Mutations in a minibinder against cilia and flagella associated protein 20

The target was cilia and flagella associated protein 20.

Target sequence: MFKNTFQSGFLSILYSIGSKPLQIWDKKVRNGHIKRITDNDIHSLVLEVEGTNVSTTYITCPADPKKTLGIKLPFLVMIIKNLKKYFTFEVQVLDDKNVRRRFRASNYQSTTRVKPFICTMPMRLDDGWNQIQFNLSDFTRRAYGTNYIETLRVQIHANCRIRRVYFSDRLYAEDELPAEFKLYLPVQNQKAKQNKVCKRL

Starting binder sequence: LSEFERRAVEEARAFLERFGFKDFDVDVVPGLEFRRRFGFDDPDLRNPNVYVVYARLRDEPPGAPPYYAAFLERFESQ

Co-folded model of the target and the binder:
Amino acid sequence: MFKNTFQSGFLSILYSIGSKPLQIWDKKVRNGHIKRITDNDIHSLVLEVEGTNVSTTYITCPADPKKTLGIKLPFLVMIIKNLKKYFTFEVQVLDDKNVRRRFRASNYQSTTRVKPFICTMPMRLDDGWNQIQFNLSDFTRRAYGTNYIETLRVQIHANCRIRRVYFSDRLYAEDELPAEFKLYLPVQNQKAKQNKVCKRL
Amino acid sequence: LSEFERRAVEEARAFLERFGFKDFDVDVVPGLEFRRRFGFDDPDLRNPNVYVVYARLRDEPPGAPPYYAAFLERFESQ
């Protein structure tokens, strides 16, 4: 829904082909790496975040720990590759009770657990590339009974490859997306089979 | 540029600078022109009163897609 008094459209905060994909991010690395490589499935550059300990190798946005994003767009979309290793990401939001809530998703968590300031949830990734879609307004309402105001921070840990991270005002069908938001360069046999992380996380 | 468009560009630039983005250009076009240029198929872009303020990084190829776009509706006489 577009209104001239709200953020609308979309905002890419990470694009692996961009000239400076980590421009607004900080990174921490321990026993691992964060580097741009060519992915053999899509034949283009991706950002690889890999480490033996998911908690100590990550990227975080915004780079300055004293700052917050302030992104009101309610949909967070991540295009990431499953490396068949442990993986975690975290989104910090502000709700209408002025409380900062963290949503942490991982592929090694078996159940959703809701605590006052953090909600941890399982996330299953298919083999290969995944499109993960989070309705932050819906998650905030379902977890805490409060209204989403804005995203404060995004943090992505080992282990994954990242093509794009963006916010949008709605979820787009595949035929509504510009070519640059799609996963792959067109080849006959590489239609991206992407799973959506939907309302039943 | 109209005053509406000038303010849209100014606000977009300030918004993006808050995140630490540097070395980008901001432009504004009608929604139909944005759809034509970049292939983004959103029903709001077909509204003739909708404008898109968007940003591209300067050191990317001329055809590089915008990393930011905001859809703004201009109200007549408002």

All structures and binding effects described here were computed, and none was measured.

The first variant changed binder tyrosine 68 to tryptophan and gave a large predicted loss. Tyr68, on strand 3, had rested against target Leu11, whereas the mutant could not be placed reliably on the target. The larger ring probably did not fit.

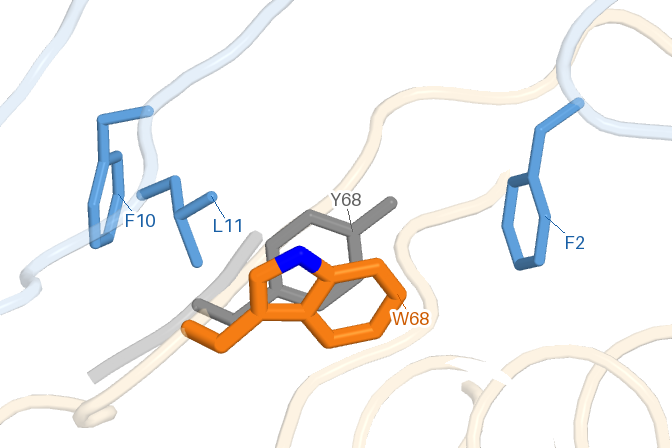
Tyrosine 68 to tryptophan, with the old side chain in gray, the new one in orange, and target Phe2, Phe10 and Leu11 in blue. These views use one predicted model apiece and draw its polar contacts as dashes; the discussion ignores those that don't recur across predictions.

Next door, tyrosine 67 to phenylalanine was predicted to bind better and became the current lead. Both residues made the same backbone hydrogen bond with target Ser12, so the hydroxyl appeared dispensable. Binder Asp42 also no longer sat near the like-charged target Asp169, though the link to this mutation was unclear.

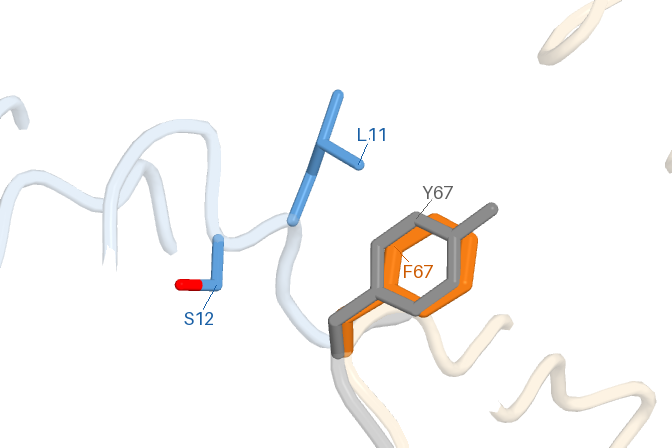
Tyrosine 67 to phenylalanine, beside target Leu11 and Ser12.

With glutamate 60 to leucine, predicted affinity fell sharply. In the current lead, this loop residue only grazed target Gly18 and Ser19, too little to explain why the mutant lacked a dependable bound structure. Leucine may have suited the polar surroundings poorly.

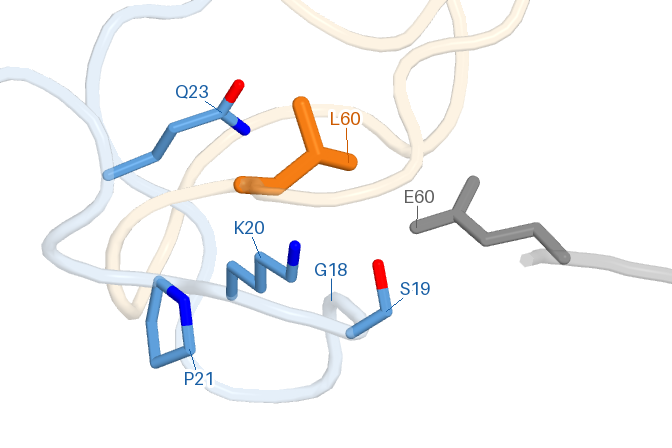
Glutamate 60 to leucine, near target Gly18, Ser19 and Lys20.

Combining proline 66 to arginine with phenylalanine 71 to glutamine made a much poorer predicted binder, with no convincing placement. Pro66 had brushed target Phe10 and Phe181, while Phe71 had covered target Gly9 and made a backbone hydrogen bond with target Ser8. Lost loop rigidity or lost strand packing could have been responsible.

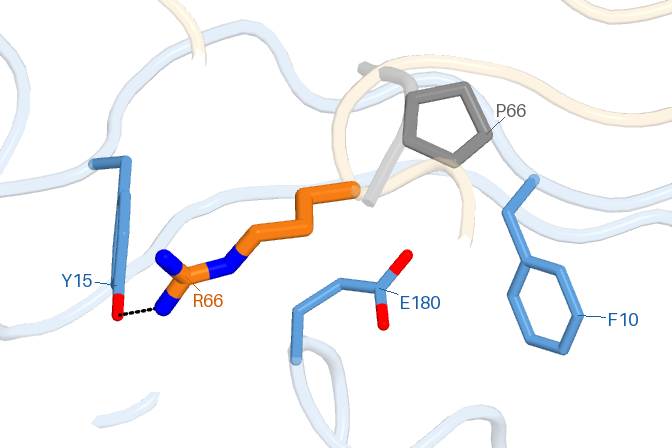
Proline 66 to arginine, with target Phe10, Tyr15 and Glu180.

Phenylalanine 40 to leucine, together with leucine 72 to proline, was predicted to weaken binding greatly. Phe40 had reached from a loop into a hydrophobic cluster of target Phe10, Tyr172, Leu177 and Pro178, and Leu72 had touched target Asn4. No reliable complex emerged. Leucine might have underfilled the cluster, or proline might have distorted strand 3.

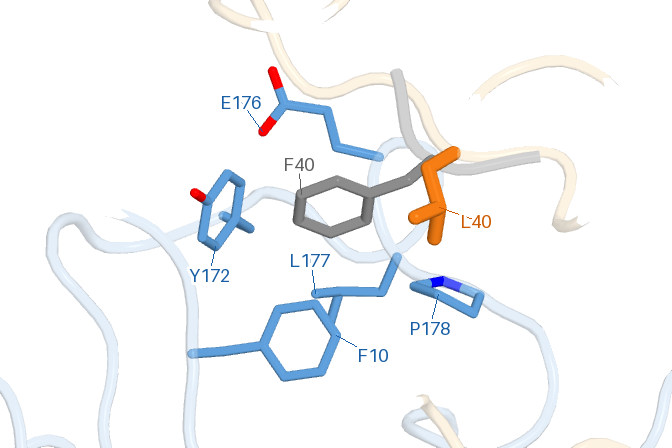
Phenylalanine 40 to leucine, among target Phe10, Tyr172, Leu177 and Pro178.

Another pair, phenylalanine 40 to tryptophan and arginine 74 to glutamate, gave a predicted loss. Trp40 met the same hydrophobic cluster, and Glu74 lay against target Phe2 as the arginine had. The contacts therefore did not explain the result or single out either mutation.

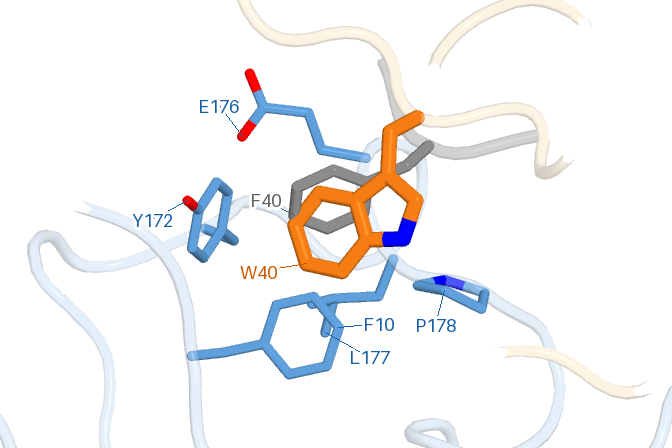
Phenylalanine 40 to tryptophan, among target Phe10, Tyr172, Leu177 and Pro178.

The variant carrying aspartate 23 to isoleucine was predicted to bind far worse. Asp23, in a loop, had formed a salt bridge with target Lys20. Isoleucine cannot pair with a charge, which may be why the binder's position became uncertain.

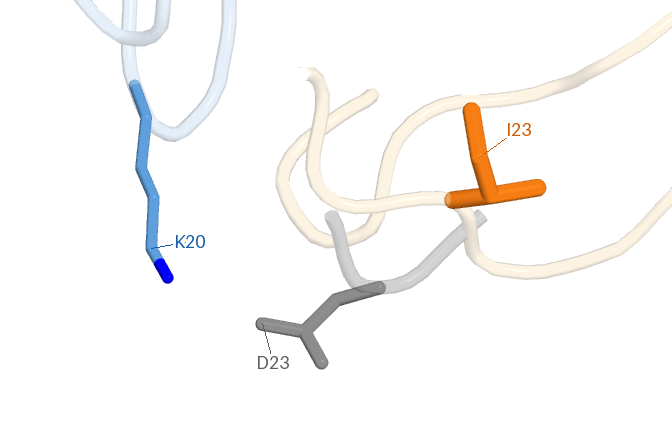
Aspartate 23 to isoleucine, next to target Lys20.

Mutating phenylalanine 21 to isoleucine along with phenylalanine 71 to isoleucine brought a large predicted loss and no trustworthy bound model. The rings had lain against target Ile24 and Gly9, respectively. A smaller, branched side chain could have spoiled either contact, and this variant alone could not say which.

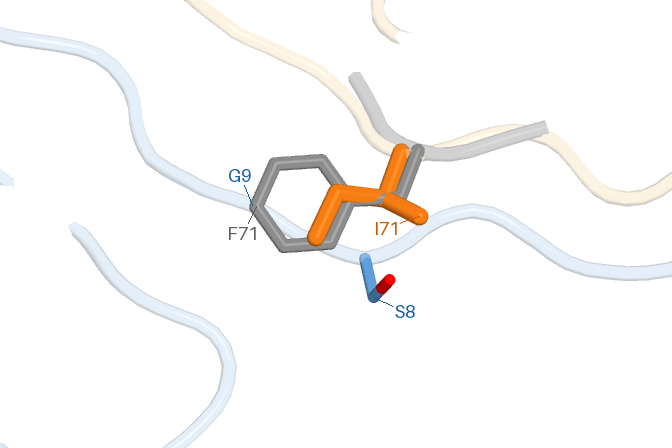
Phenylalanine 71 to isoleucine, beside target Ser8 and Gly9.

Glutamate 76 to lysine left predicted affinity about level and was not kept. Glu76, near the binder's C terminus, had leaned on target Phe2, while Lys76 only skimmed target Met1. Neither that contact nor the sign of the charge seemed important.

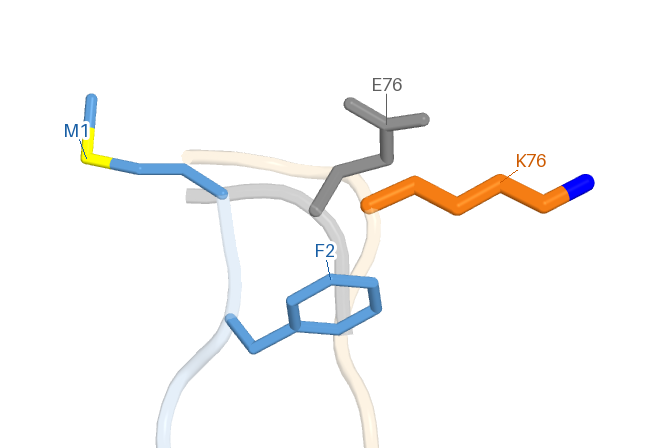
Glutamate 76 to lysine, near target Met1 and Phe2.

On helix 1, phenylalanine 4 to glutamate produced a predicted gain and joined Phe67 in the current lead. Phe4 had contacted target Phe2, but Glu4 had no lasting partner. Binder Arg74 also left target Phe2, and binder Asp42 and Asp44 came close to target Asp169. Lost packing and neighboring negative charges would normally hurt, so the contacts did not account for the gain.

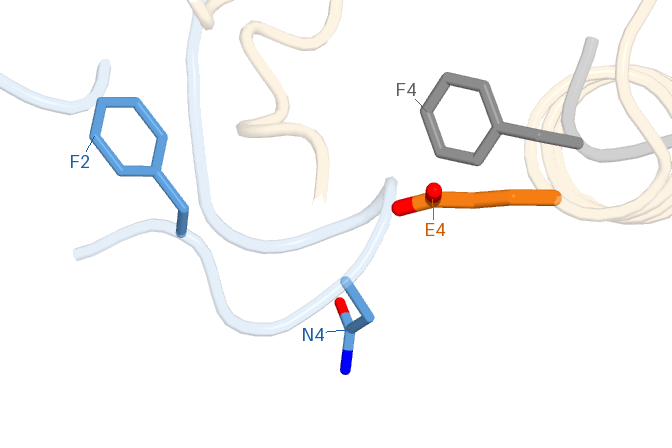
Phenylalanine 4 to glutamate, with target Phe2 and Asn4.

Tried alone, phenylalanine 71 to isoleucine was predicted to bind about as well as the current lead and was not carried forward. Ile71 still covered target Gly9, and its backbone still bonded to target Ser8. This suggested that the earlier double isoleucine variant had suffered at position 21, or from the combination, although the lead had changed in between.

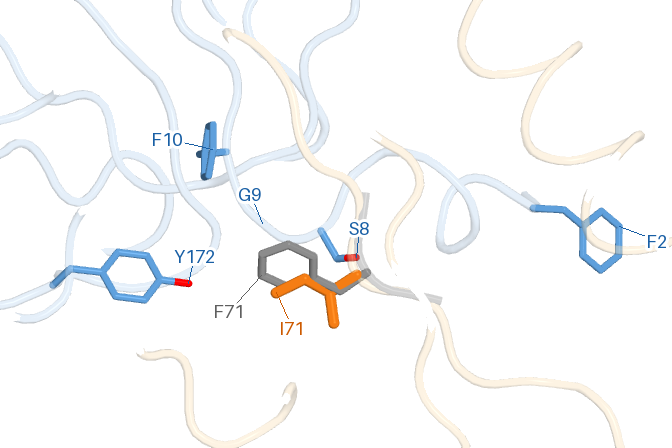
Phenylalanine 71 to isoleucine, with target Ser8, Gly9 and Phe10.

Arginine 18 to threonine made no appreciable difference to predicted binding, and arginine stayed. From helix 1, Arg18 had hydrogen bonded to the backbone of target Thr68 and Leu69, whereas the shorter threonine only just reached target Lys67. Those bonds apparently contributed little.

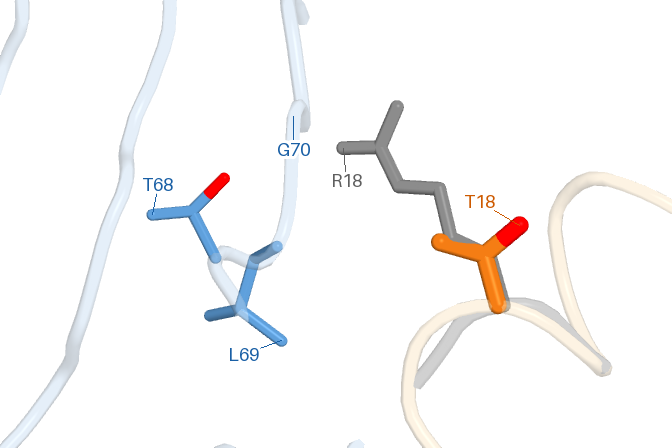
Arginine 18 to threonine, near target Thr68, Leu69 and Gly70.

Predicted affinity fell with alanine 70 to methionine. Ala70, on strand 3, had lightly touched target Thr5 and Ser8, and methionine pressed against target Phe6. Despite the new contact, its bulk may have crowded a strand that ran close to the target backbone.

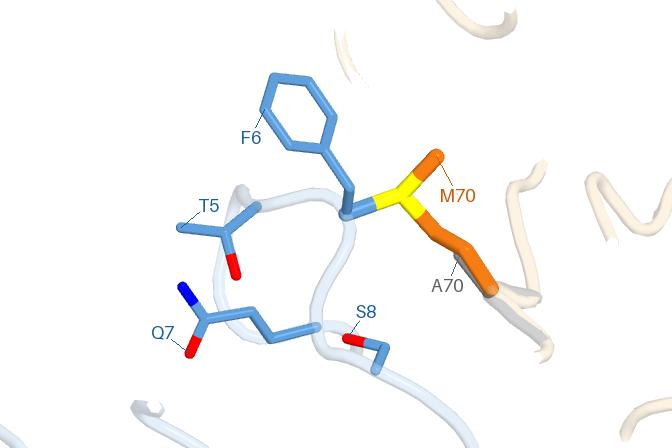
Alanine 70 to methionine, alongside target Thr5, Phe6, Gln7 and Ser8.

Changing aspartate 59 to tyrosine made a far poorer predicted binder, without a well-defined bound position. Asp59 had only marginal contact with target Ser19 in the current lead, though the two were hydrogen bonded in the starting design. As at position 60, the loop may have tolerated a more hydrophobic, uncharged residue badly.

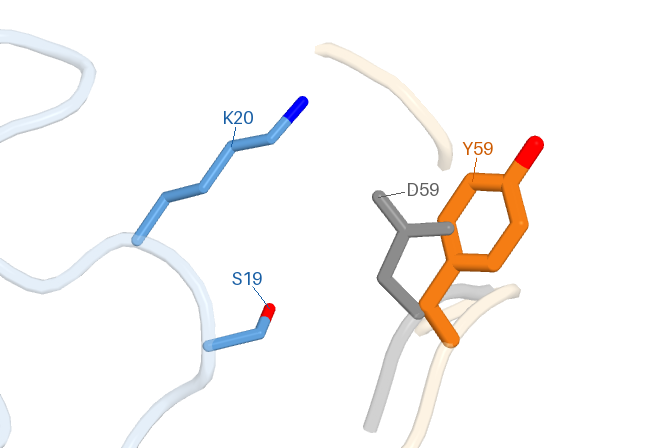
Aspartate 59 to tyrosine, near target Ser19 and Lys20.

Phenylalanine 19 to leucine plus phenylalanine 75 to glutamate was predicted to strengthen binding, and both entered the current lead. Phe19, on helix 1, had contacted target Leu11, Ile24 and Leu69, of which leucine retained only Leu69. Phe75 had lacked a stable partner, while Glu75 lay against target Met1. Binder Tyr68 also gained packing with target Phe6. The binder may have settled more comfortably, but neither mutation could be credited alone.

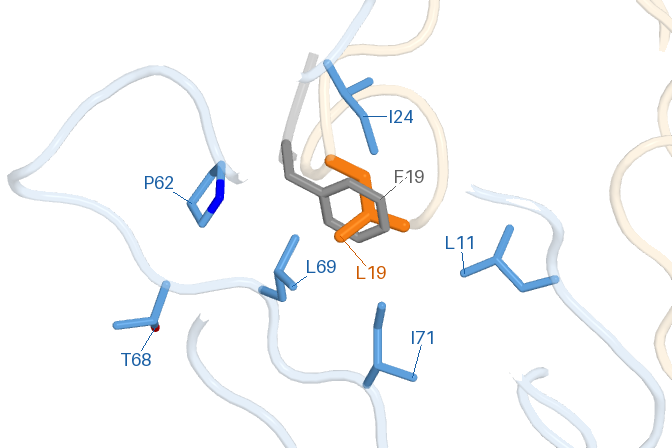
Phenylalanine 19 to leucine, with target Leu11, Ile24 and Leu69.

Arginine 18 to proline led to a predicted loss. The hydrogen bond to target Leu69 gave way to a faint contact with target Lys67. Binder Phe15 lost its packing with target Gln7, binder Tyr68 lost a hydrogen bond to target Phe6, and contacts shifted further along strand 3. Since threonine had been tolerated here, distortion of helix 1 was a likelier cause than the missing arginine.

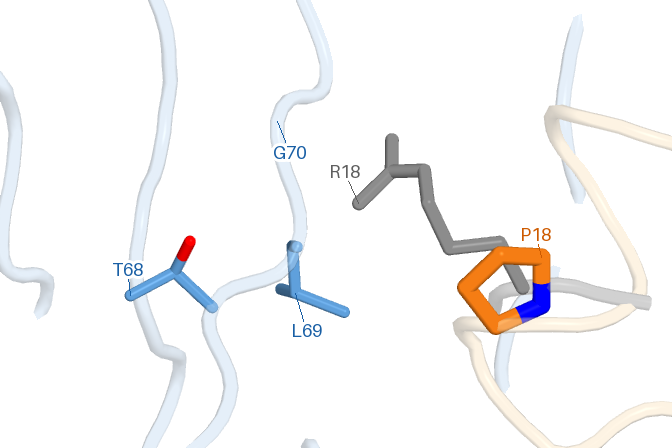
Arginine 18 to proline, near target Thr68, Leu69 and Gly70.

With aspartate 44 to arginine, predicted affinity rose, and this variant became the current lead. Asp44 had held a negative charge beside target Asp169. Arginine turned that likely repulsion into a salt bridge, and reached from its loop to hydrogen bond with target Tyr172 and the backbone of target Ser8. These additions apparently outweighed the lost packing between binder Tyr68 and target Phe6.

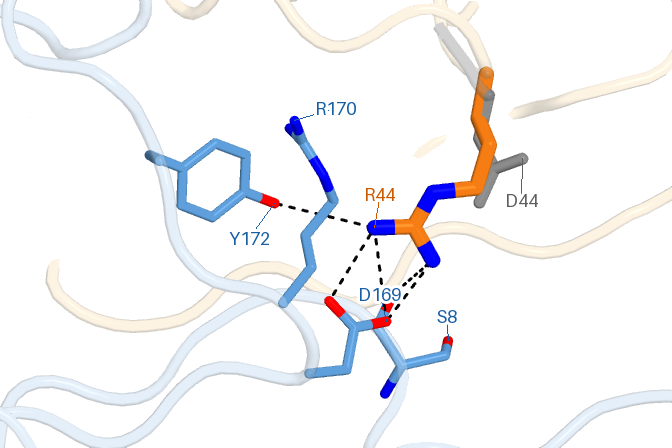
Aspartate 44 to arginine, with target Ser8, Asp169, Arg170 and Tyr172.

Mutating that arginine 44 to tyrosine was predicted to weaken binding. The salt bridge and hydrogen bonds disappeared, tyrosine found no consistent partner, and binder Ala8 lost touch with target Phe6. The site seemed to reward a positive hydrogen bond donor, beyond the mere absence of a negative charge.

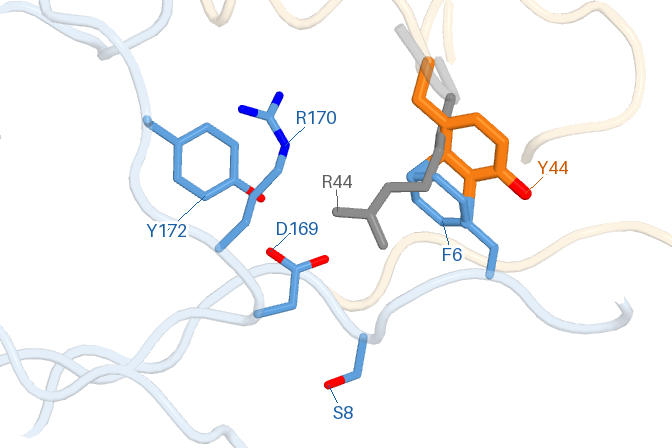
Arginine 44 to tyrosine, with target Phe6, Ser8, Asp169 and Tyr172.

The best design overall carried phenylalanine 4 to glutamate, phenylalanine 19 to leucine, aspartate 44 to arginine, tyrosine 67 to phenylalanine and phenylalanine 75 to glutamate. It was predicted to bind far better than the starting design, with a confidently modelled interface.

Final binder sequence: LSEEERRAVEEARAFLERLGFKDFDVDVVPGLEFRRRFGFDDPRLRNPNVYVVYARLRDEPPGAPPFYAAFLEREESQ

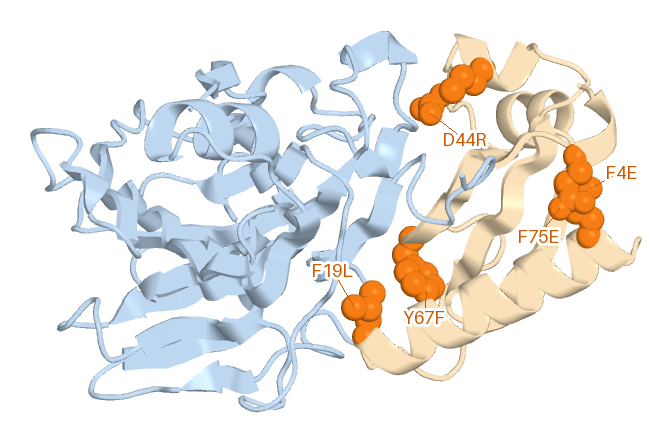
The whole final complex, with the target in pale blue, the binder in pale orange, and side chains that differ from the start as orange spheres.

The predictions favored a binder whose strand 3 bonded through its backbone at positions 67, 69 and 71 to target Ser12, Phe10 and Ser8. Along that strand they preferred phenylalanine at 67, tyrosine at 68 and a small residue at 70, and accepted phenylalanine or isoleucine at 71. Around it, the best design kept binder Phe40 in the target's hydrophobic cluster and binder Phe21 against target Leu11 and Ile24, though neither was mutated alone. Complementary charge was favored, most clearly binder Arg44 facing target Asp169. So were glutamate at binder position 4 and, as a pair, leucine at 19 and glutamate at 75.

The predictions argued against extra bulk at binder positions 68 and 70, proline at 18, and aspartate or tyrosine at 44. They also disfavored hydrophobic replacements for binder Asp23, Asp59 and Glu60, even though only Asp59 of these made a clear target contact in the final model.